A tryptophan in a surface loop, flanked by small residues and backed by apolar strand positions, gives this site its character. The target is a thermonuclease family protein from *Solimonas*, and the binder is an 80-residue minibinder. No binding was measured for this chapter: structures, contacts and outcomes alike are computed.

Target sequence: MGARIVAALALLAVARASAWDCAAATVLRVHDGDTITVRCGDAAPVKVRFADIDAPELHQAHGEASRDALTRLIGGRRVQLQSRAVDRYHRIISAVRVGDDDLGLELVGQGLAWCGQRPTHVCRQALRSAQAAHRGLWADVNPQPPWQWRREHPRND

Starting binder sequence: HPPTPEEKAAQKLAKVKIKAVDLFLKLAKETDDPDDRKTFITLANQVILQLFPMGDKNKEIKKALKPKYKKWSDQIAKLQ

Predicted complex (target, then binder):
């Protein structure tokens, strides 16, 4: 059953690659340290969740600091998106960049986000740097990760 | 109001892409090779990303896709 059929379908998928890789998205809102709403060109606004990181929830300790830091890192500039998936809530899961800077990695390095469950070497390096310098979260004795906070504060909706 | 020829063509293309996502996720579930499973999941996500902007311009595509995102996300989570 068909290595050729699988290869043909793969080629069709790749040949028609989608442009939710937006080169210059306008940031309409920063919801928290890993969630923004953007507009790419004339398209409808889209909610974007940062790939590979997990920022404190807005009402968690450091949540507003993380959101405010992301707002400053964006600095009113347009962002580049490199999208990887659409999640169950219709959010685009994407790397988000300004120039050469990956904003998710910048937040991790400032101690304002954790790496995700299977962190890249680059994310682990940023995390270790933030921890060694006691930046942000790492100035606290036992900072609570957002996945633990979410378990303790479930949503009723 | 009947769809234009352009809208009909987009609807047909979206149906093919939805079938491709379902096929890739079926193949990911059936394989014993973890590298092939990762590849099929990656291909499924690429096609899902191609489908997403098509829903912006076609209400029938958007309606068809809305329940699929949850289904696909749940399937992918079980495979990882």
């Amino acid at each position: 059953m068909g290595a050729r059929i699988v290869a043909a379908l793969a080629l069709l998928a790749v040949a028609r690659a989608s442009a939710w890789d937006c080169a210059a998205a306008t940031v309409l809102r920063v919801h928290d340290g890993d969630t923004i709403t953007v507009r790419c060109g004339d398209a409808a606004p889209v909610k974007v969740r940062f790939a590979d990181i997990d920022a404190p929830e807005l009402h968690q300790a450091h949540g507003e600091a993380s959101r405010d830091a992301l707002t400053r890192l964006i600095g009113g500039r347009r962002v580049q998106l490199q999208s990887r998936a659409v999640d169950r809530y219709h959010r685009i899961i994407s790397a988000v960049r300004v120039g050469d800077d990956d904003l998710g990695l910048e937040l991790v390095g400032q101690g304002l986000a954790w790496c995700g469950q299977r962190p890249t070497h680059v994310c682990r390096q940023a995390l270790r740097s933030a921890q060694a310098a006691h930046r942000g979260l790492w100035a606290d004795v036992n900072p609570q990760p957002p996945w633990q906070w979410r378990r303790e504060h479930p949503r009723n909706d | 109001h009947p769809p234009t020829p352009e809208e009909k063509a987009a609807q047909k293309l979206a149906k093919v892409k939805i079938k491709a996502v379902d096929l890739f996720l079926k193949l990911a579930k059936e394989t014993d090779d973890p590298d092939d499973r990762k590849t099929f999941i990656t291909l499924a996500n690429q096609v899902i990303l191609q489908l997403f902007p098509m829903g912006d311009k076609n209400k029938e595509i958007k309606k068809a896709l809305k329940p699929k995102y949850k289904k696909w996300s749940d399937q992918i989570a079980k495979l990882q």

The tryptophan is W20 of the target. In the starting model, F52 and P53 on binder helix 2 lay against it, and F52 also reached V46, V86 and I92. One turn back, L49 covered S83, R84 and A85. On helix 3, K66 and Y69 met the target's H90, while D74 formed a salt bridge with R88. Helix 1 leaned on the target's N-terminal stretch through L23 and F24. This design was the first running best.

Trial 1 combined two replacements, L to V at position 27 and F to L at position 52. The variant behaved as a severely compromised binder in the prediction. L27, on helix 1, had only grazed the target's V6, whereas F52 had sat among W20, V46, V86 and I92. The model found no reliable placement for the variant, so no new contacts can be read. Leucine's lack of an aromatic ring beside W20 may have contributed, but the pair was not separated. The running best stood.

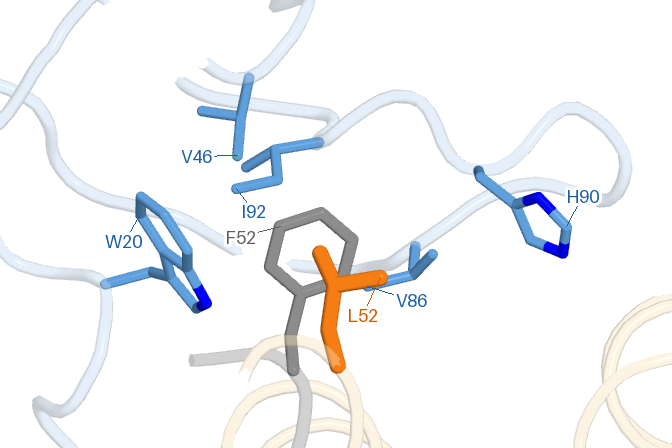
F to L at position 52, with the old side chain in gray, the new one in orange and the target's W20, V46, V86, H90 and I92 in blue. Dashes in these pictures mark polar contacts in a single prediction; a bond that most other predictions lack is treated as absent in the text.

Trial 2 brought L to M at position 43, P to I at position 53 and D to S at position 74. The way I see it, the trio was a large predicted loss for binding. L43 had touched the target's A10, P53 had rested on W20, and D74 had paired with R88. The variant's pose was too uncertain to show what replaced them. Serine carries no charge to offer R88, which is one plausible cause among three changes. The running best was kept.

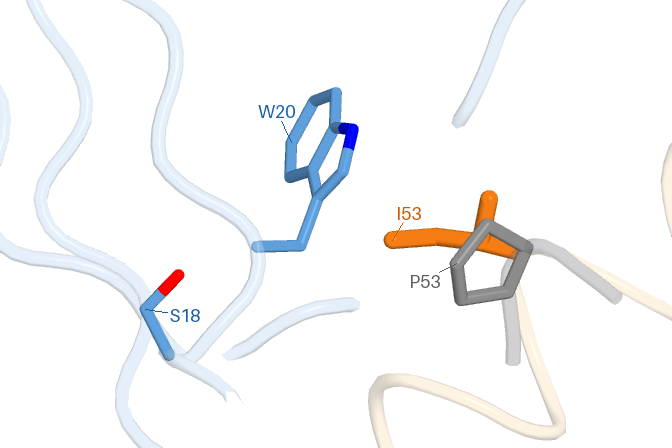
P to I at position 53, drawn with the target's S18 and W20.

Trial 3 combined L to I at position 13, F to I at position 24 and I to L at position 48. From what the model says, this set likely diminished binding, and by a wide margin. L13 had no steady contact, F24 had lain on the target's L9 and A13, and I48 on V86. All three replacements kept an apolar side chain, and with the binder no longer placed dependably, the contacts do not explain the fall. The running best was unchanged.

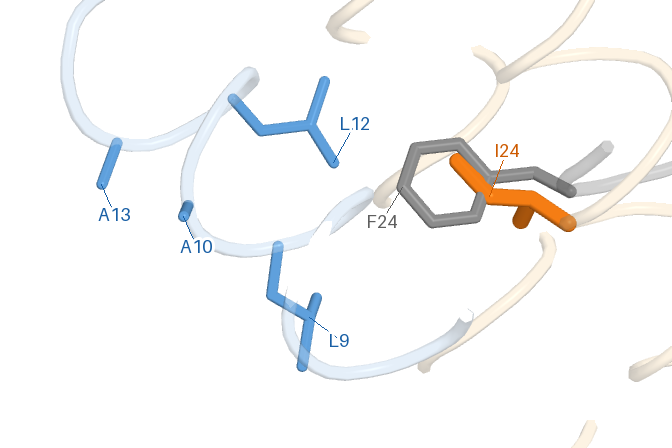
F to I at position 24, drawn with the target's L9, A10, L12 and A13.

Trial 4 made one replacement, L to I at position 27. Its predicted outcome was a more stable complex with the target, and it became the running best. The faint touch of L27 on the target's V6 disappeared, and I27 made no steady contact of its own. The contacts therefore do not account for the gain; a subtle effect within the binder is possible but was not shown.

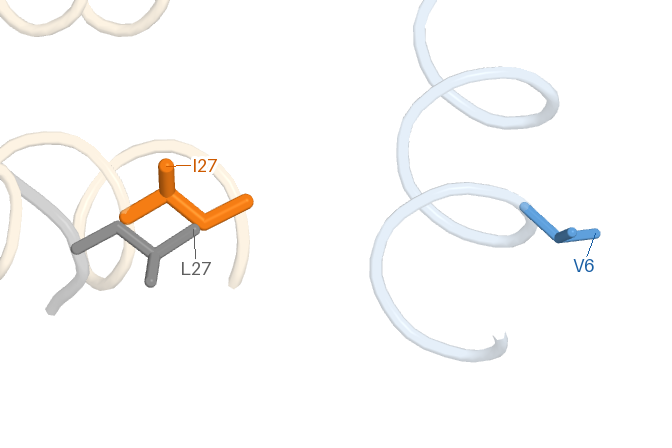
L to I at position 27, drawn with the target's V6.

Trial 5 paired F to V at position 24 with Q to K at position 46. Given these replacements, the model would expect improved binding, and both were carried forward. In the running best F24 had packed against the target's L11, and the smaller V24 still did. Q46 had scarcely met A15, whereas the K46 side chain hydrogen-bonded to A15's backbone. Elsewhere, L49 gained a backbone-to-backbone hydrogen bond with W20, and Q50 reached A19. The new polar contact at K46 may have helped, though the two replacements were not tested apart.

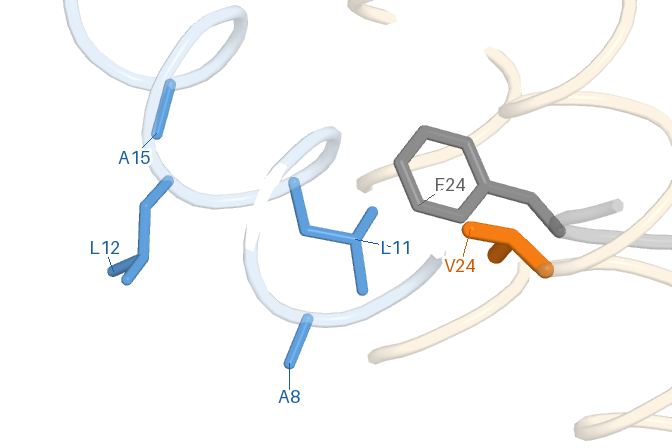
F to V at position 24, drawn with the target's A8, L11, L12 and A15.

Trial 6 tested N to S at position 45, L to W at position 49 and D to W at position 74. Binding of this variant was predicted to be far weaker than that of the running best, which was retained. N45 had packed on the target's A85; L49 had covered S83, R84, A85 and V86 while holding W20 through the backbone; D74 had bridged to R88. None of these could be followed into a trustworthy new pose. Tryptophan at 74 cannot supply the lost negative charge, a likely but unisolated handicap.

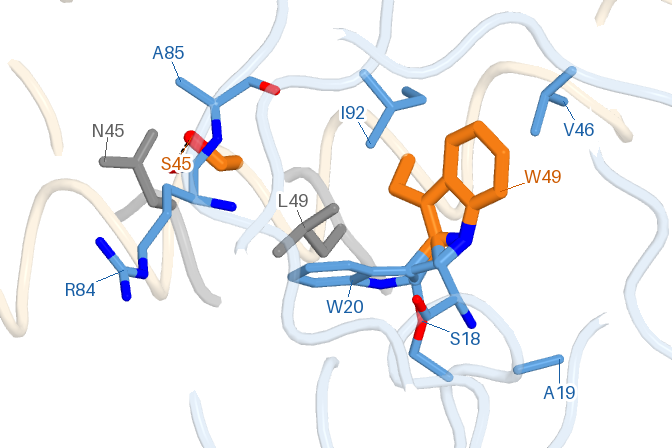
L to W at position 49 and N to S at position 45, drawn with the target's S18, A19, W20, V46, R84, A85 and I92.

Trial 7 made the single replacement F to W at position 52. The variant behaved as a compromised binder in the prediction, and the running best stayed. Yet W52 kept F52's contacts with the target's V46, V86 and I92 and added W20, while L49 gained A19. The contact list thus runs against the outcome and does not explain it; the larger ring may have carried a cost that contacts do not reveal.

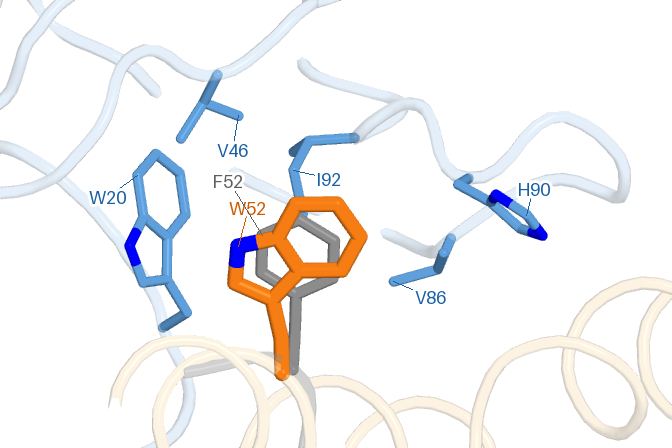
F to W at position 52, drawn with the target's W20, V46, V86, H90 and I92.

Trial 8 replaced L with F at position 23. The way I see it, this was a non-event for predicted binding, and the replacement was not carried forward. L23, on helix 1, had only brushed the target's A7; F23 packed against it properly. L43 and K46 also met V14, and L49 met A19. The additional apolar contact at 23 apparently brought little net benefit.

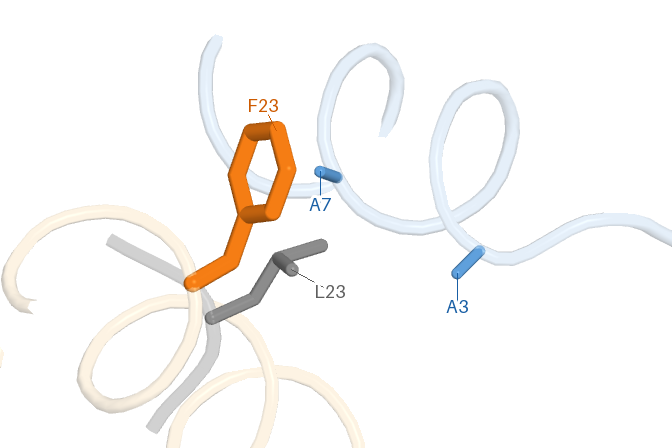
L to F at position 23, drawn with the target's A3 and A7.

Trial 9 combined L to Q at position 49 with D to E at position 56. From what the model says, the pair likely diminished binding drastically, and the running best remained. L49 had packed on the target's S83, R84, A85 and V86 and shared a backbone hydrogen bond with W20. D56 had made only marginal contact with A44. The new pose could not be trusted. Glutamine's polar side chain probably suited L49's largely apolar setting poorly, although the milder change at 56 came with it.

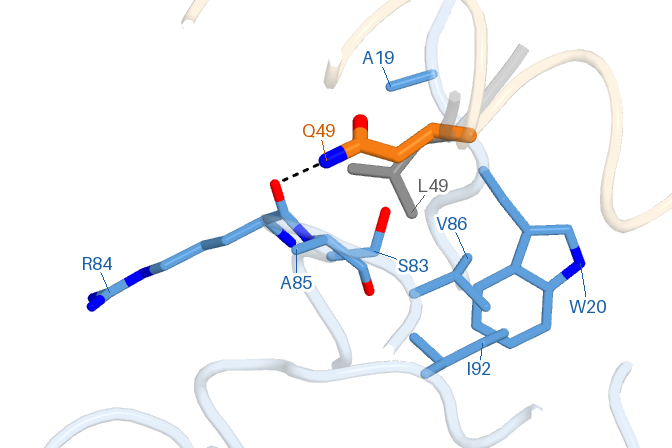
L to Q at position 49, drawn with the target's A19, W20, S83, R84, A85, V86 and I92.

Trial 10 introduced L to Q at position 23, N to D at position 45 and Q to R at position 50. The predicted outcome was a strongly destabilized complex with the target, so the running best held. L23 had barely met A7, and N45 had packed on A85. The Q50 side chain had hydrogen-bonded to the backbone of V14 and A17 and lain against A17 and A19. With no dependable pose, their fate is unknown. Putting a charged side chain where neutral Q50 had fitted may have hurt, but three changes were entangled.

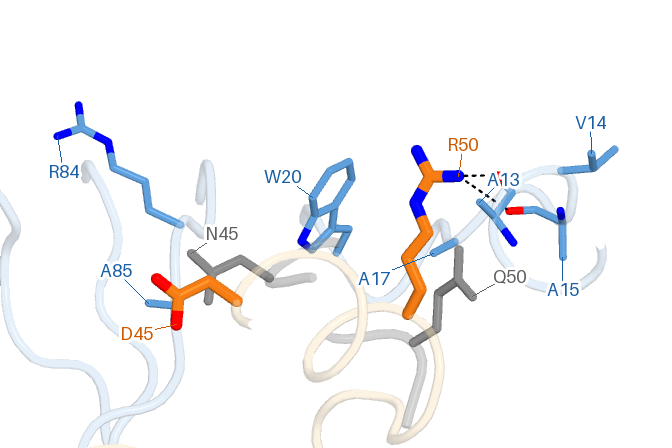
Q to R at position 50 and N to D at position 45, drawn with the target's A13, V14, A15, A17, W20, R84 and A85.

Trial 11 replaced E with D at position 30. Given this replacement, the model would expect essentially unaltered binding, and the running best was kept. Neither E30 nor D30, on helix 1, held a steady contact with the target, although L49 gained A19. Both side chains are negatively charged, which fits the small effect.

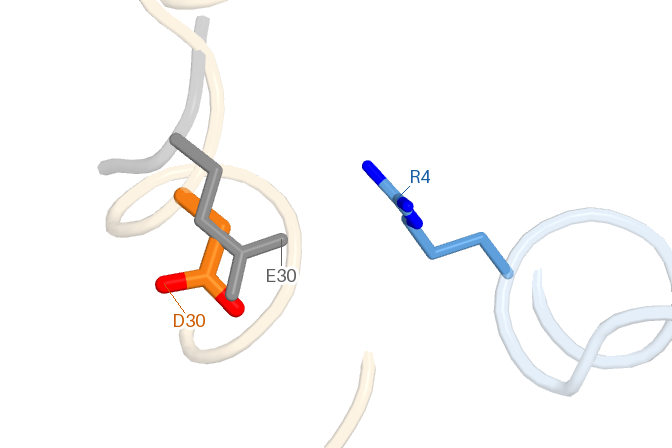
E to D at position 30, drawn with the target's R4.

Trial 12 joined L to F at position 49, Q to E at position 50 and P to T at position 53. Binding of this variant was predicted to be far weaker than that of the running best, which stood. The replacements altered three neighbors at once: L49 over S83 to V86, Q50 on the backbone of V14 and A17, and P53 against W20. No credible arrangement emerged for the new side chains. Phenylalanine's extra bulk at 49 may have been hard to fit, but the blame cannot be divided.

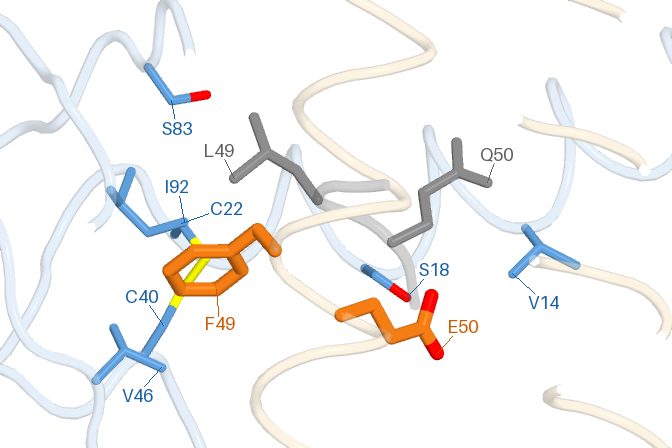
L to F at position 49 and Q to E at position 50, drawn with the target's V14, S18, C22, C40, V46, S83 and I92.

Trial 13 paired L to A at position 49 with D to E at position 74. The variant behaved as a severely compromised binder in the prediction, leaving the running best in place. L49 had spanned S83 to V86, and D74 had bridged to R88; neither contact could be traced in a reliable pose. Since glutamate keeps the negative charge, alanine's much smaller apolar surface at 49 is the likelier weakness, though not a proven one.

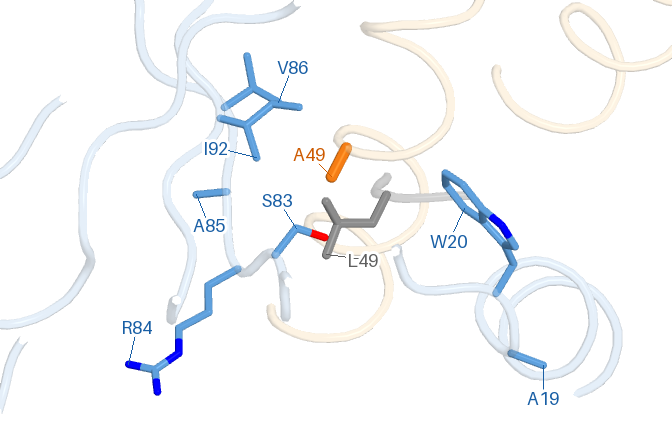
L to A at position 49, drawn with the target's A19, W20, S83, R84, A85, V86 and I92.

Trial 14 combined F to W at position 52, D to Q at position 56 and S to A at position 73. The way I see it, this set was a predicted gain for binding, and all three replacements were carried forward. W52 held V46, V86 and I92 and added W20, as in trial 7. Q56 lost D56's slight touch on A44, while A73 kept S73's contact with R88 and added D87. Because F to W alone had scored as a loss, the gain depended on one or both companions; which one is unresolved.

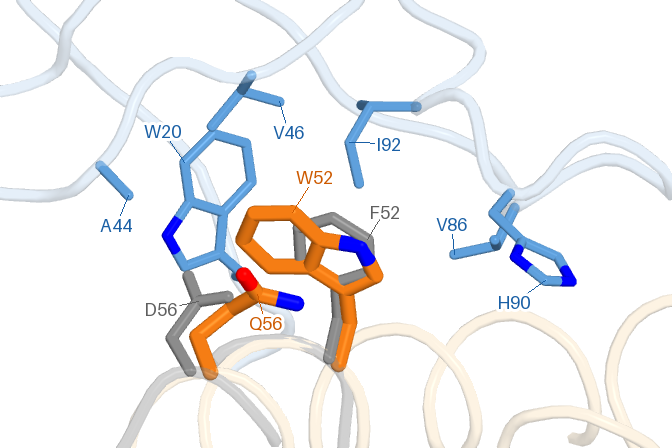
F to W at position 52 and D to Q at position 56, drawn with the target's W20, A44, V46, V86, H90 and I92.

Trial 15 tested K to R at position 46 and L to V at position 49. From what the model says, the pair likely diminished binding greatly, and the running best was retained. R46 lost K46's light contacts with A15, A17 and A19. V49 still packed on A19, S83 and A85, but contact with R84 and the backbone hydrogen bond with W20 were gone. Valine's shorter side chain may explain the reduced coverage, with the change at 46 a possible contributor.

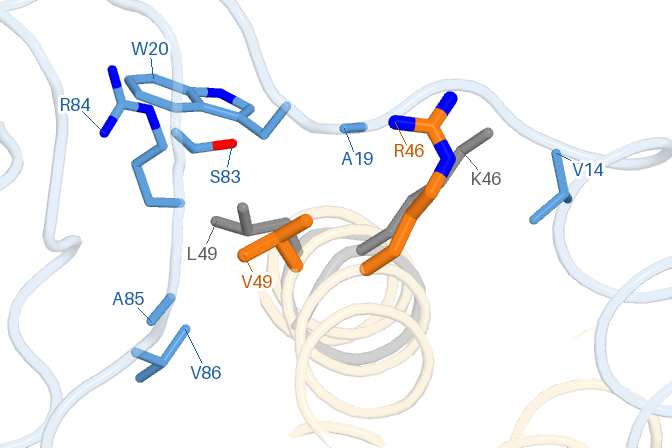
L to V at position 49 and K to R at position 46, drawn with the target's V14, A19, W20, S83, R84, A85 and V86.

Trial 16 replaced L with F at position 43. The predicted outcome left the complex with the target essentially unchanged, and the running best was kept. L43, on helix 2, had no steady contact, whereas F43 packed on the target's L11 and V14. This larger apolar side chain found partners without a clear predicted benefit.

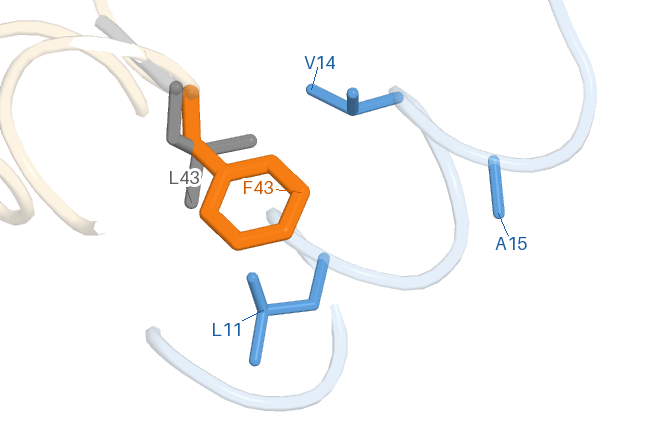
L to F at position 43, drawn with the target's L11, V14 and A15.

Trial 17 brought K to S at position 17, V to T at position 47 and Y to W at position 69. Given these replacements, the model would expect greatly diminished binding, so the running best stood. Position 17 had no steady contact before or after. T47 only skimmed V14, where V47 had packed. W69 kept V86 and H90 and gained a hydrogen bond to H90, but the K66 backbone lost its own bond to H90. Threonine's greater polarity may have weakened the apolar contact at 47, though no single cause was isolated.

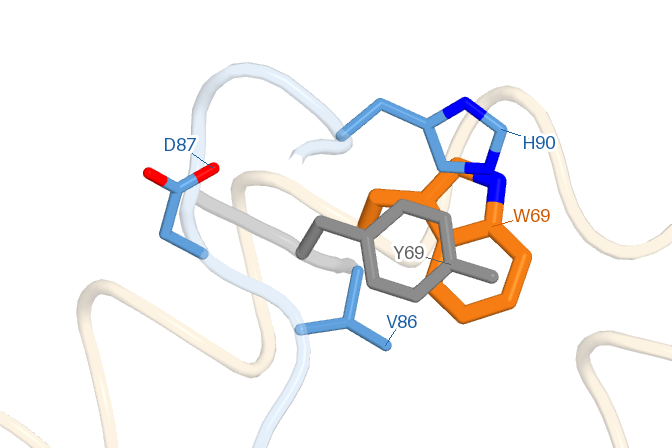
Y to W at position 69, drawn with the target's V86, D87 and H90.

The best design overall was therefore the one from trial 14, predicted to bind far better than the starting design. It carried V24, I27, K46, W52, Q56 and A73.

Final binder sequence: HPPTPEEKAAQKLAKVKIKAVDLVLKIAKETDDPDDRKTFITLANKVILQLWPMGQKNKEIKKALKPKYKKWADQIAKLQ

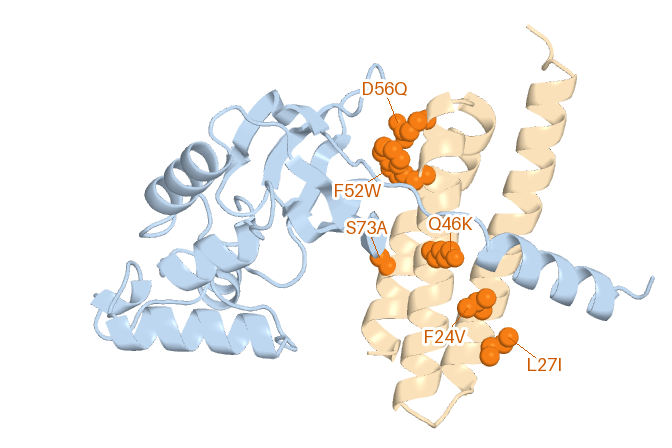
The whole final complex, with the target in pale blue, the binder in pale orange and the side chains that differ from the start as orange spheres.

Taken together, the predictions favored a binder whose helix 2 carries most of the interface. Position 49 called for leucine: W, Q, F, A and V all appeared in heavily losing variants, though always with companions. Position 52 favored a large aromatic side chain against W20, V46, V86 and I92, with tryptophan advantageous only alongside Q56 and A73. Keeping P53 against W20, N45 on A85 and neutral Q50 at the A17 backbone was the safer course, since every variant that changed them fell sharply, again in combination.

On helix 3, the predictions favored aspartate at 74 for R88, a small alanine at 73, and K66 and Y69 together at H90. The helix 1 edge was more forgiving: L to F at 23 and E to D at 30 changed little, as did L to F at 43 on helix 2. What the predictions advised against was disturbing several central contacts at once, or judging a replacement by its contact count alone.